Designing a minibinder for mouse leucine-rich repeat-containing protein 51

How does a small helical protein cover a surface where aromatic rings lie among charged and polar groups? That is the problem posed by this site on mouse leucine-rich repeat-containing protein 51. Its strands and loops offer nonpolar surface to bury, but any polar group buried along the way needs a partner to replace the water it loses.

Target sequence: MSSRDYMNTSVQEPPLDYSFKSVQMVQDLVTEEPRTGLRPVRHSKSGKSLTQSLWLNNNVLNDLKDFNQVVSQLLQHPENLAWIDLSFNDLTTIDPVLTTFFNLSVLYLHGNGIHRLGEVNKLAVLPRLRSLTLHGNPIEEEKGYRQYVLCNLPRITTFDFSGVTRADRSTAEVWKRMGIKPKKVRAKQDVL

Starting minibinder, 84 residues: MTKEKVKARIEEDLRLIVASYKGKNEAEVKRLRYKAKDYAPSYLTWLKEMDPDAKSLFEEFTIDEIIDEMLDRFDELMAERIKQ

In silico complex, binder last:
């Protein structure tokens, strides 16, 4: 896997790091000071960050209201955003606003409160999404969790920090086909 | 980038997780430990894939090895917190 592809348009910019800052609302990021990394954060002439990575993990966000507008205020090239870490927040849905970032490659959502399998379908339009996490959410307890995700997101290569193998893909396809054969199962009037 | 610098950043974050301990019971301690375990892979994966200064670190240590040391450190911090 070539992480170099994410970096072709930026000179290895450090992430815009808002992790562990008790952020309650996305709009608070406009006034919040990001954490300092090993390399200085570079900004455009308009004062916006040049990064392609946004770290929002370990906060208390329960929605992504105004996400596009706030990201556009923080990043010079929001269209280049490729890495979003939203792990360990209080999100209960996968907001479709995330699909407006067409270059999104890595999305971490583990440790939230997402529970419906159908939420995954929203991400299927993202052409470059290669790595997703959803473990540590109620959705993980759903029957066919891994199989459902792999069937609906055929392009991801890593799920829950585990590489997606050809065997994984074959198992998911079998699982989907078994769910499509209801007529023999319809004879499930097996009791008495 | 050195292992010590990475561990220092991780320790800063672990202390925030430990500070959230309300003093209830062992189930709370186990939950916080699970949170600590799941926090580190995202941070370390970004470093490994995106930060060229981390190259020599990951030639010497795997992500799993660093996580194991981090969890040992978490257990030390939590033990001190419980004594308070």

Every structure and every effect on binding described here comes from computation, not measurement. Each variant is made from the best design so far, the incumbent, and compared with it.

Variant 1. What does Lys5Leu/Trp46Ile do to the starting design? Result: it ranks far lower and is set aside. In binder helix 2, Trp46 lies against target Pro14, Pro15, Ser53, Trp55 and Trp83 and hydrogen-bonds to Ser53. Isoleucine reaches only the tryptophans, and binder Glu49 also loses its hold on target Trp83 and Arg130. Position 5, in helix 1, merely grazes target Leu38 either way. Losing the broad aromatic ring is the likelier cause, though the mutations are not separated.

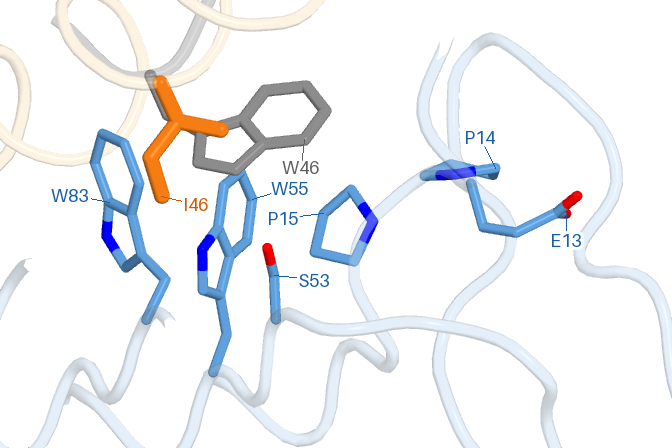
Trp46Ile beside target Pro14, Pro15, Ser53, Trp55 and Trp83, with the old side chain gray, the new one orange and target residues blue. Throughout, dashed lines are the polar contacts of just the one model drawn; the text counts only contacts that most of the models share.

Variant 2. How does Lys35Arg, in helix 2, fare? Result: predicted binding is essentially unchanged, and the starting design stays. Both side chains are long and positive, and both rest against target Phe88, which seems to accept either.

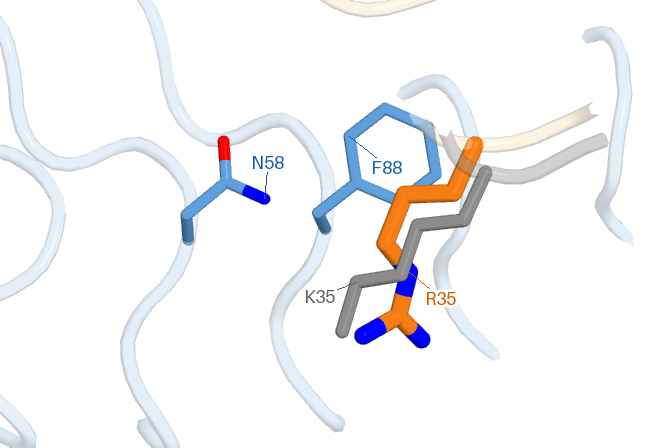
Lys35Arg with target Asn58 and Phe88.

Variant 3. What follows from Ser42Tyr, midway along helix 2? Result: it is predicted to weaken binding greatly and is dropped. Serine touches target Tyr108 and hydrogen-bonds to Asp85. Tyrosine trades that bond for bonds to target His110 and Thr133 and reaches Phe161, while binder Asp38 loses its backbone bond to His110. Despite its new contacts, the ring may be too bulky to let the helix sit as before.

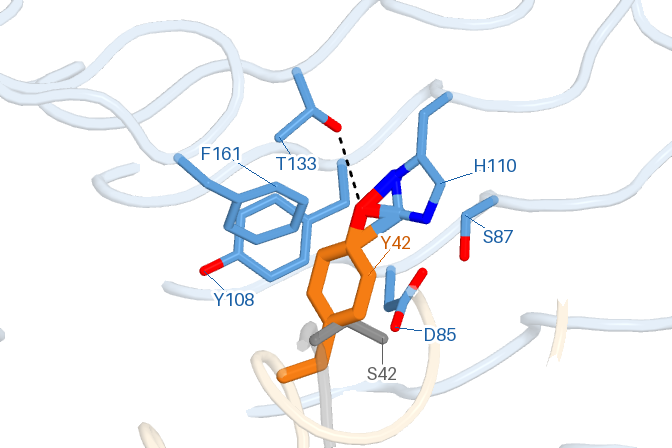
Ser42Tyr among target Asp85, Tyr108, His110, Thr133 and Phe161.

Variant 4. Where does Leu16His/Lys35Arg/Asp38Met rank? Result: it is a better predicted binder and becomes the incumbent. In helix 2, Met38 keeps the aspartate's contact with target Phe88 and its backbone bond to His110, and adds Phe161. Binder His16 and Arg35 meet target Phe20 and Phe88 respectively, as their predecessors do. Replacing a carboxylate with a nonpolar chain among aromatic rings plausibly helps, but only Lys35Arg has been tried alone, so the credit remains uncertain.

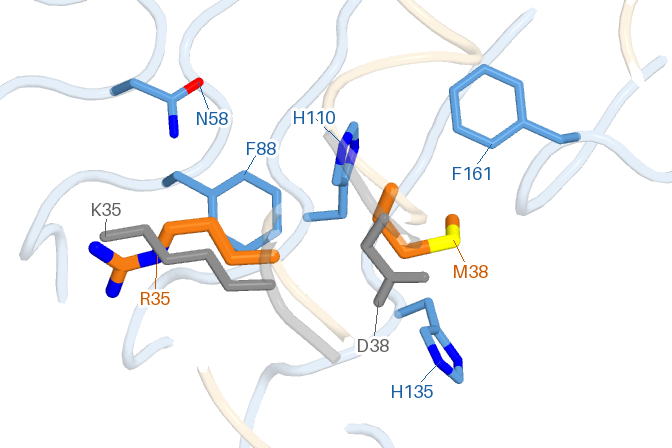
Asp38Met and Lys35Arg near target Asn58, Phe88, His110 and Phe161.

Variant 5. What is the effect of Arg9Tyr/Glu12Asp/Tyr39Lys? Result: the calculation strongly disfavors it, and the incumbent stands. In helix 1, the salt bridge from Arg9 to target Asp17 gives way to a tyrosine hydrogen bond, while Asp12 preserves the bridge to target Arg35. In helix 2, Tyr39 leans on target Phe20, which lysine only brushes. The lost ion pair and a poorly accommodated charge at position 39 could both contribute.

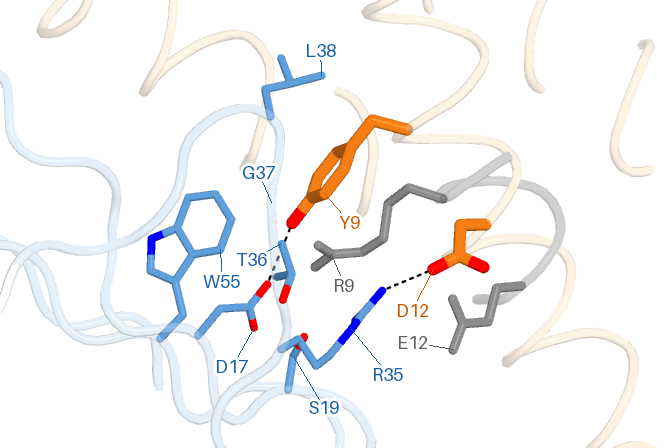
Arg9Tyr and Glu12Asp with target Asp17, Arg35, Gly37 and Leu38.

Variant 6. How does Trp46Phe/Asp51Glu compare? Result: it ranks about level and is not adopted. Phe46 retains target Pro15, Ser53, Trp55 and Trp83, but gives up Glu13, Pro14 and the hydrogen bond to Ser53. In the following binder loop, Glu51 maintains the salt bridge to target Arg39 and adds contact with Leu38. Set beside the isoleucine variant, this suggests that an aromatic ring at position 46 matters more than its hydrogen bond, although Glu51 could mask a loss.

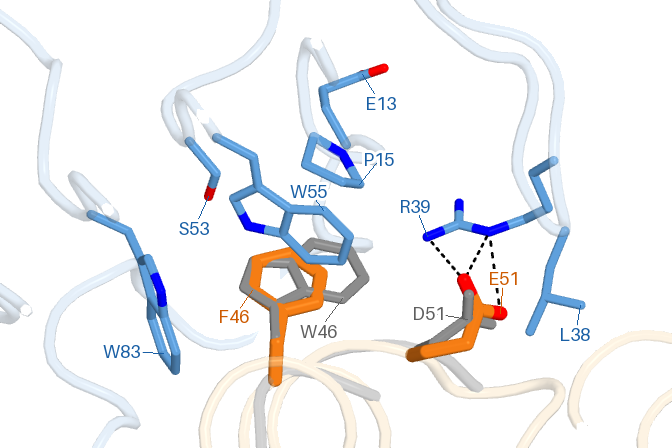
Trp46Phe and Asp51Glu with target Pro15, Leu38, Arg39, Trp55 and Trp83.

Variant 7. What about His16Val, in helix 1? Result: the calculation has no real preference, so histidine stays. Valine also touches target Phe20, suggesting that this contact does not require an imidazole ring.

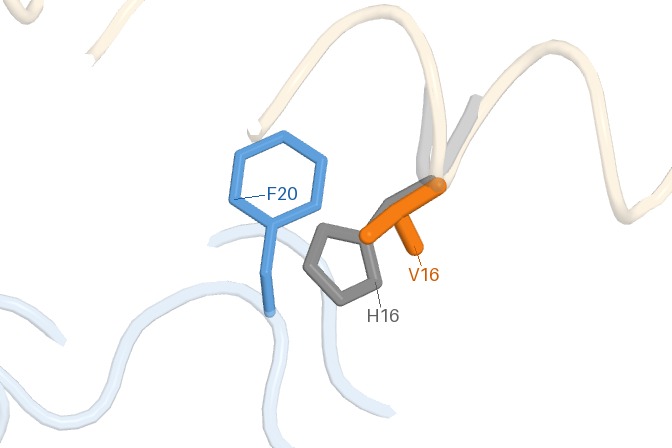
His16Val beside target Phe20.

Variant 8. What does Tyr34Trp/Tyr39Thr do in helix 2? Result: it is predicted to strengthen binding slightly, and both mutations are carried forward. Trp34 gives up the tyrosine's hydrogen bonds to target His135 and Gly136, but still covers those residues and Phe88 and extends to Gly111. Thr39 stays against target Phe20 and forms a hydrogen bond to Asn58, as binder Arg35 now does too. The wider ring and new bonds may together just outweigh what is lost.

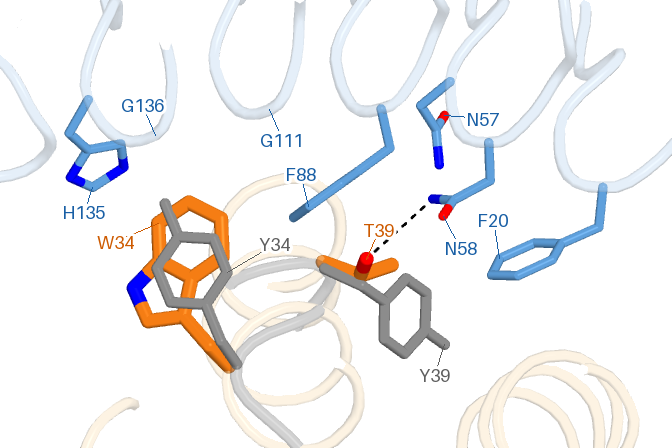
Tyr34Trp and Tyr39Thr with target Phe20, Asn58, Phe88, Gly111, His135 and Gly136.

Variant 9. How is Asp13Phe/Thr39His/Pro41Tyr judged? Result: predicted binding hardly moves, and the incumbent remains. In helix 1, Phe13 touches target Phe20 and Arg35 but cannot make the aspartate's salt bridge to the latter. In helix 2, His39 keeps target Phe20 without the bond to Asn58, and Tyr41 meets Phe161 as proline does. The larger rings may simply offset the missing polar interactions.

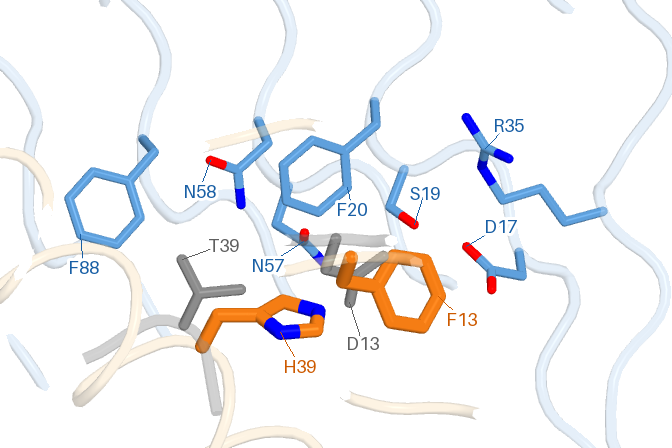
Asp13Phe and Thr39His near target Phe20, Arg35 and Asn58.

Variant 10. What happens with Arg9Trp/Trp34Leu? Result: this is a slightly poorer predicted binder and is not kept. Trp9 exchanges the arginine's salt bridge to target Asp17 and hydrogen bond to Ser19 for nonpolar contact with Leu38 and Trp55, also removing a positive charge near target Arg35. Leu34 makes no lasting contact with the target. The new packing at position 9 may partly compensate for the losses at both positions.

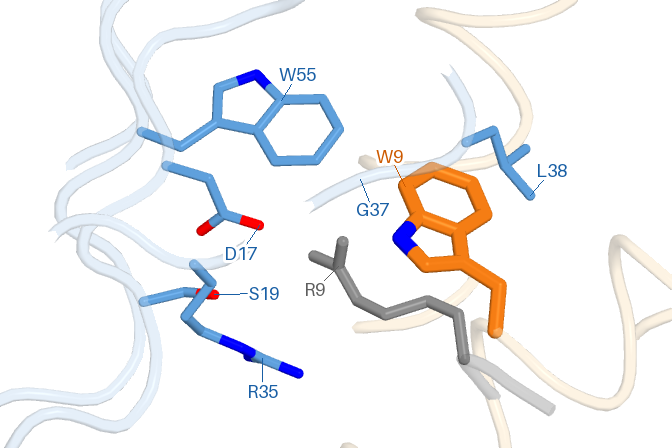
Arg9Trp with target Asp17, Ser19, Arg35, Leu38 and Trp55.

Variant 11. Where does Pro41Arg place? Result: it ranks higher and takes over as incumbent. Both residues lie against target Phe161, and the small shifts elsewhere, such as binder Met38 reaching target His110, do not clearly explain the gain. Proline lacks a backbone amide hydrogen, so replacing it may steady helix 2. If so, the other mutations in variant 9 may hide a similar benefit from Tyr41, or arginine may suit this position better.

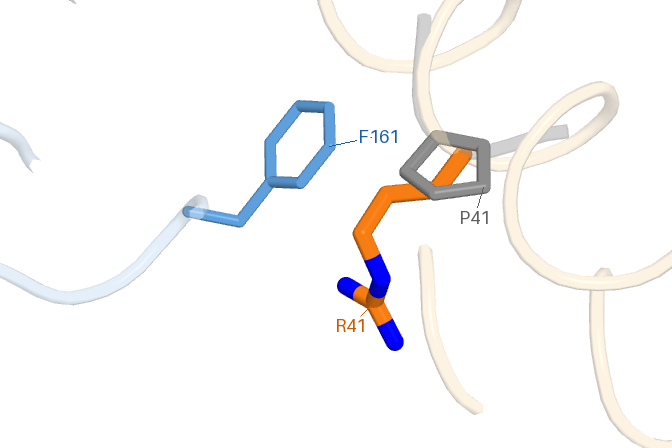
Pro41Arg beside target Phe161.

Variant 12. What comes of Met50Thr, at the end of helix 2? Result: the ranking is much the same, and methionine is retained. Threonine still reaches target Gln12 and Trp83, so a long side chain appears unnecessary here.

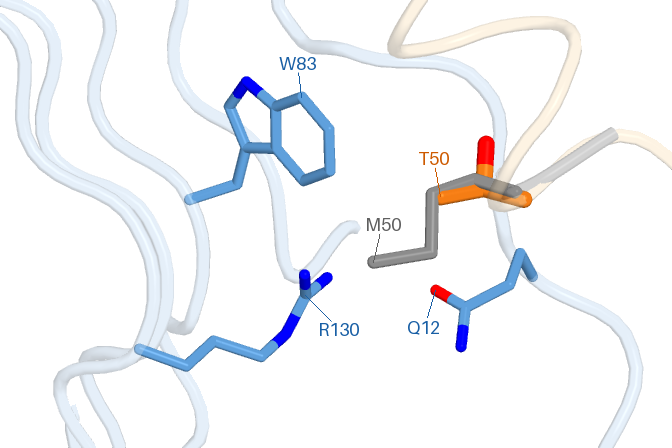
Met50Thr with target Gln12, Trp83 and Arg130.

Variant 13. How does Asp13Phe/Trp34Phe perform? Result: it is predicted neither to boost nor to diminish binding appreciably, so the incumbent holds. Phe13 keeps target Phe20, but binder positions 12 and 13 both lose their salt bridges to target Arg35, which instead hydrogen-bonds to binder His16. Phe34 covers target Phe88, His135 and Gly136, missing only Gly111. A smaller aromatic ring seems adequate for this patch.

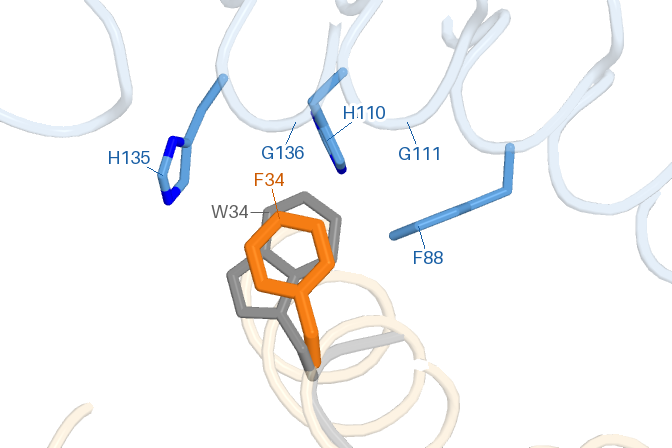
Trp34Phe with target Phe88, Gly111, His135 and Gly136.

Variant 14. What does the calculation make of Tyr43Phe/Asp51Glu/Asp53Gly? Result: it is a comparable predicted binder and does not replace the incumbent. In helix 2, Phe43 meets target Trp55 just as tyrosine does. Glu51 keeps its salt bridge to target Arg39, while Gly53, in helix 3, forfeits the aspartate's bridge to the same residue. That bridge and the tyrosine hydroxyl both look dispensable in this combination.

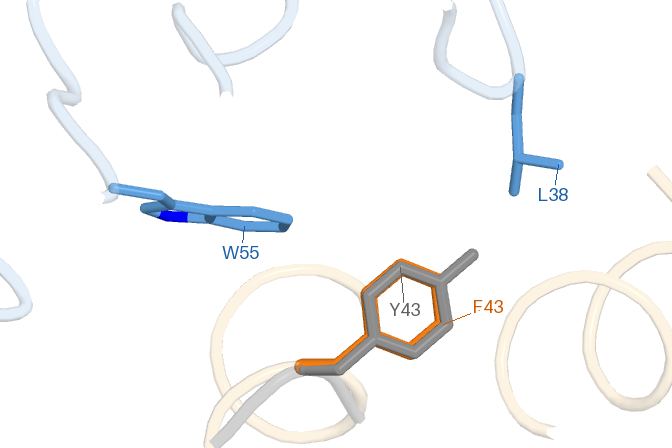
Tyr43Phe near target Leu38 and Trp55.

The best design overall is variant 11, which carries Leu16His/Tyr34Trp/Lys35Arg/Asp38Met/Tyr39Thr/Pro41Arg. It ranks far above the start, and its interface is predicted with confidence.

Final sequence: MTKEKVKARIEEDLRHIVASYKGKNEAEVKRLRWRAKMTARSYLTWLKEMDPDAKSLFEEFTIDEIIDEMLDRFDELMAERIKQ

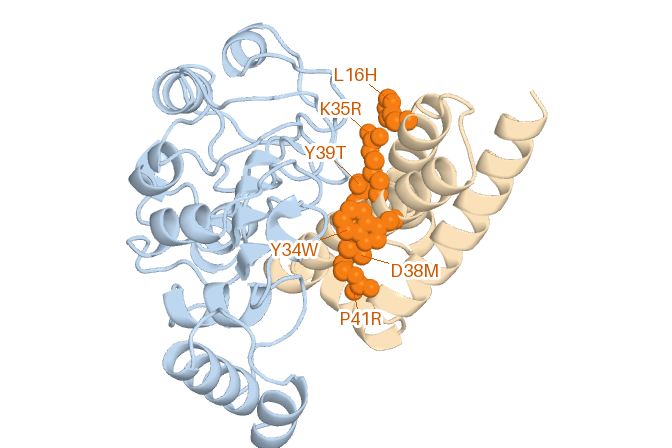
The final complex, with the target pale blue, the binder pale orange and side chains that differ from the start as orange spheres.

What, then, does this target want from a binder? The predictions favor an interface carried by helix 2, with an aromatic ring at position 46 against target Pro15, Trp55 and Trp83, and another at position 34 over target Phe88, His135 and Gly136. Tryptophan or phenylalanine appears to serve at either. Between them, the calculation prefers a small serine to tyrosine at position 42, and arginine to proline at 41. The favored combinations also put nonpolar Met38 against target Phe88 and Phe161, with binder Arg35 and Thr39 hydrogen-bonding to target Asn58.

Helix 1 covers target Phe20 through positions 13, 16 and 17, and pairs binder Arg9 with target Asp17, and binder Glu12 and Asp13 with target Arg35. Binder positions 13, 16, 43, 50, 51 and 53 appear to allow some freedom. The clearest thing to avoid is a bulky ring at position 42. On the less direct evidence of combined mutations, the predictions also argue against branched aliphatic residues at 46 or 34, lysine at 39, and replacing Arg9 with an aromatic residue.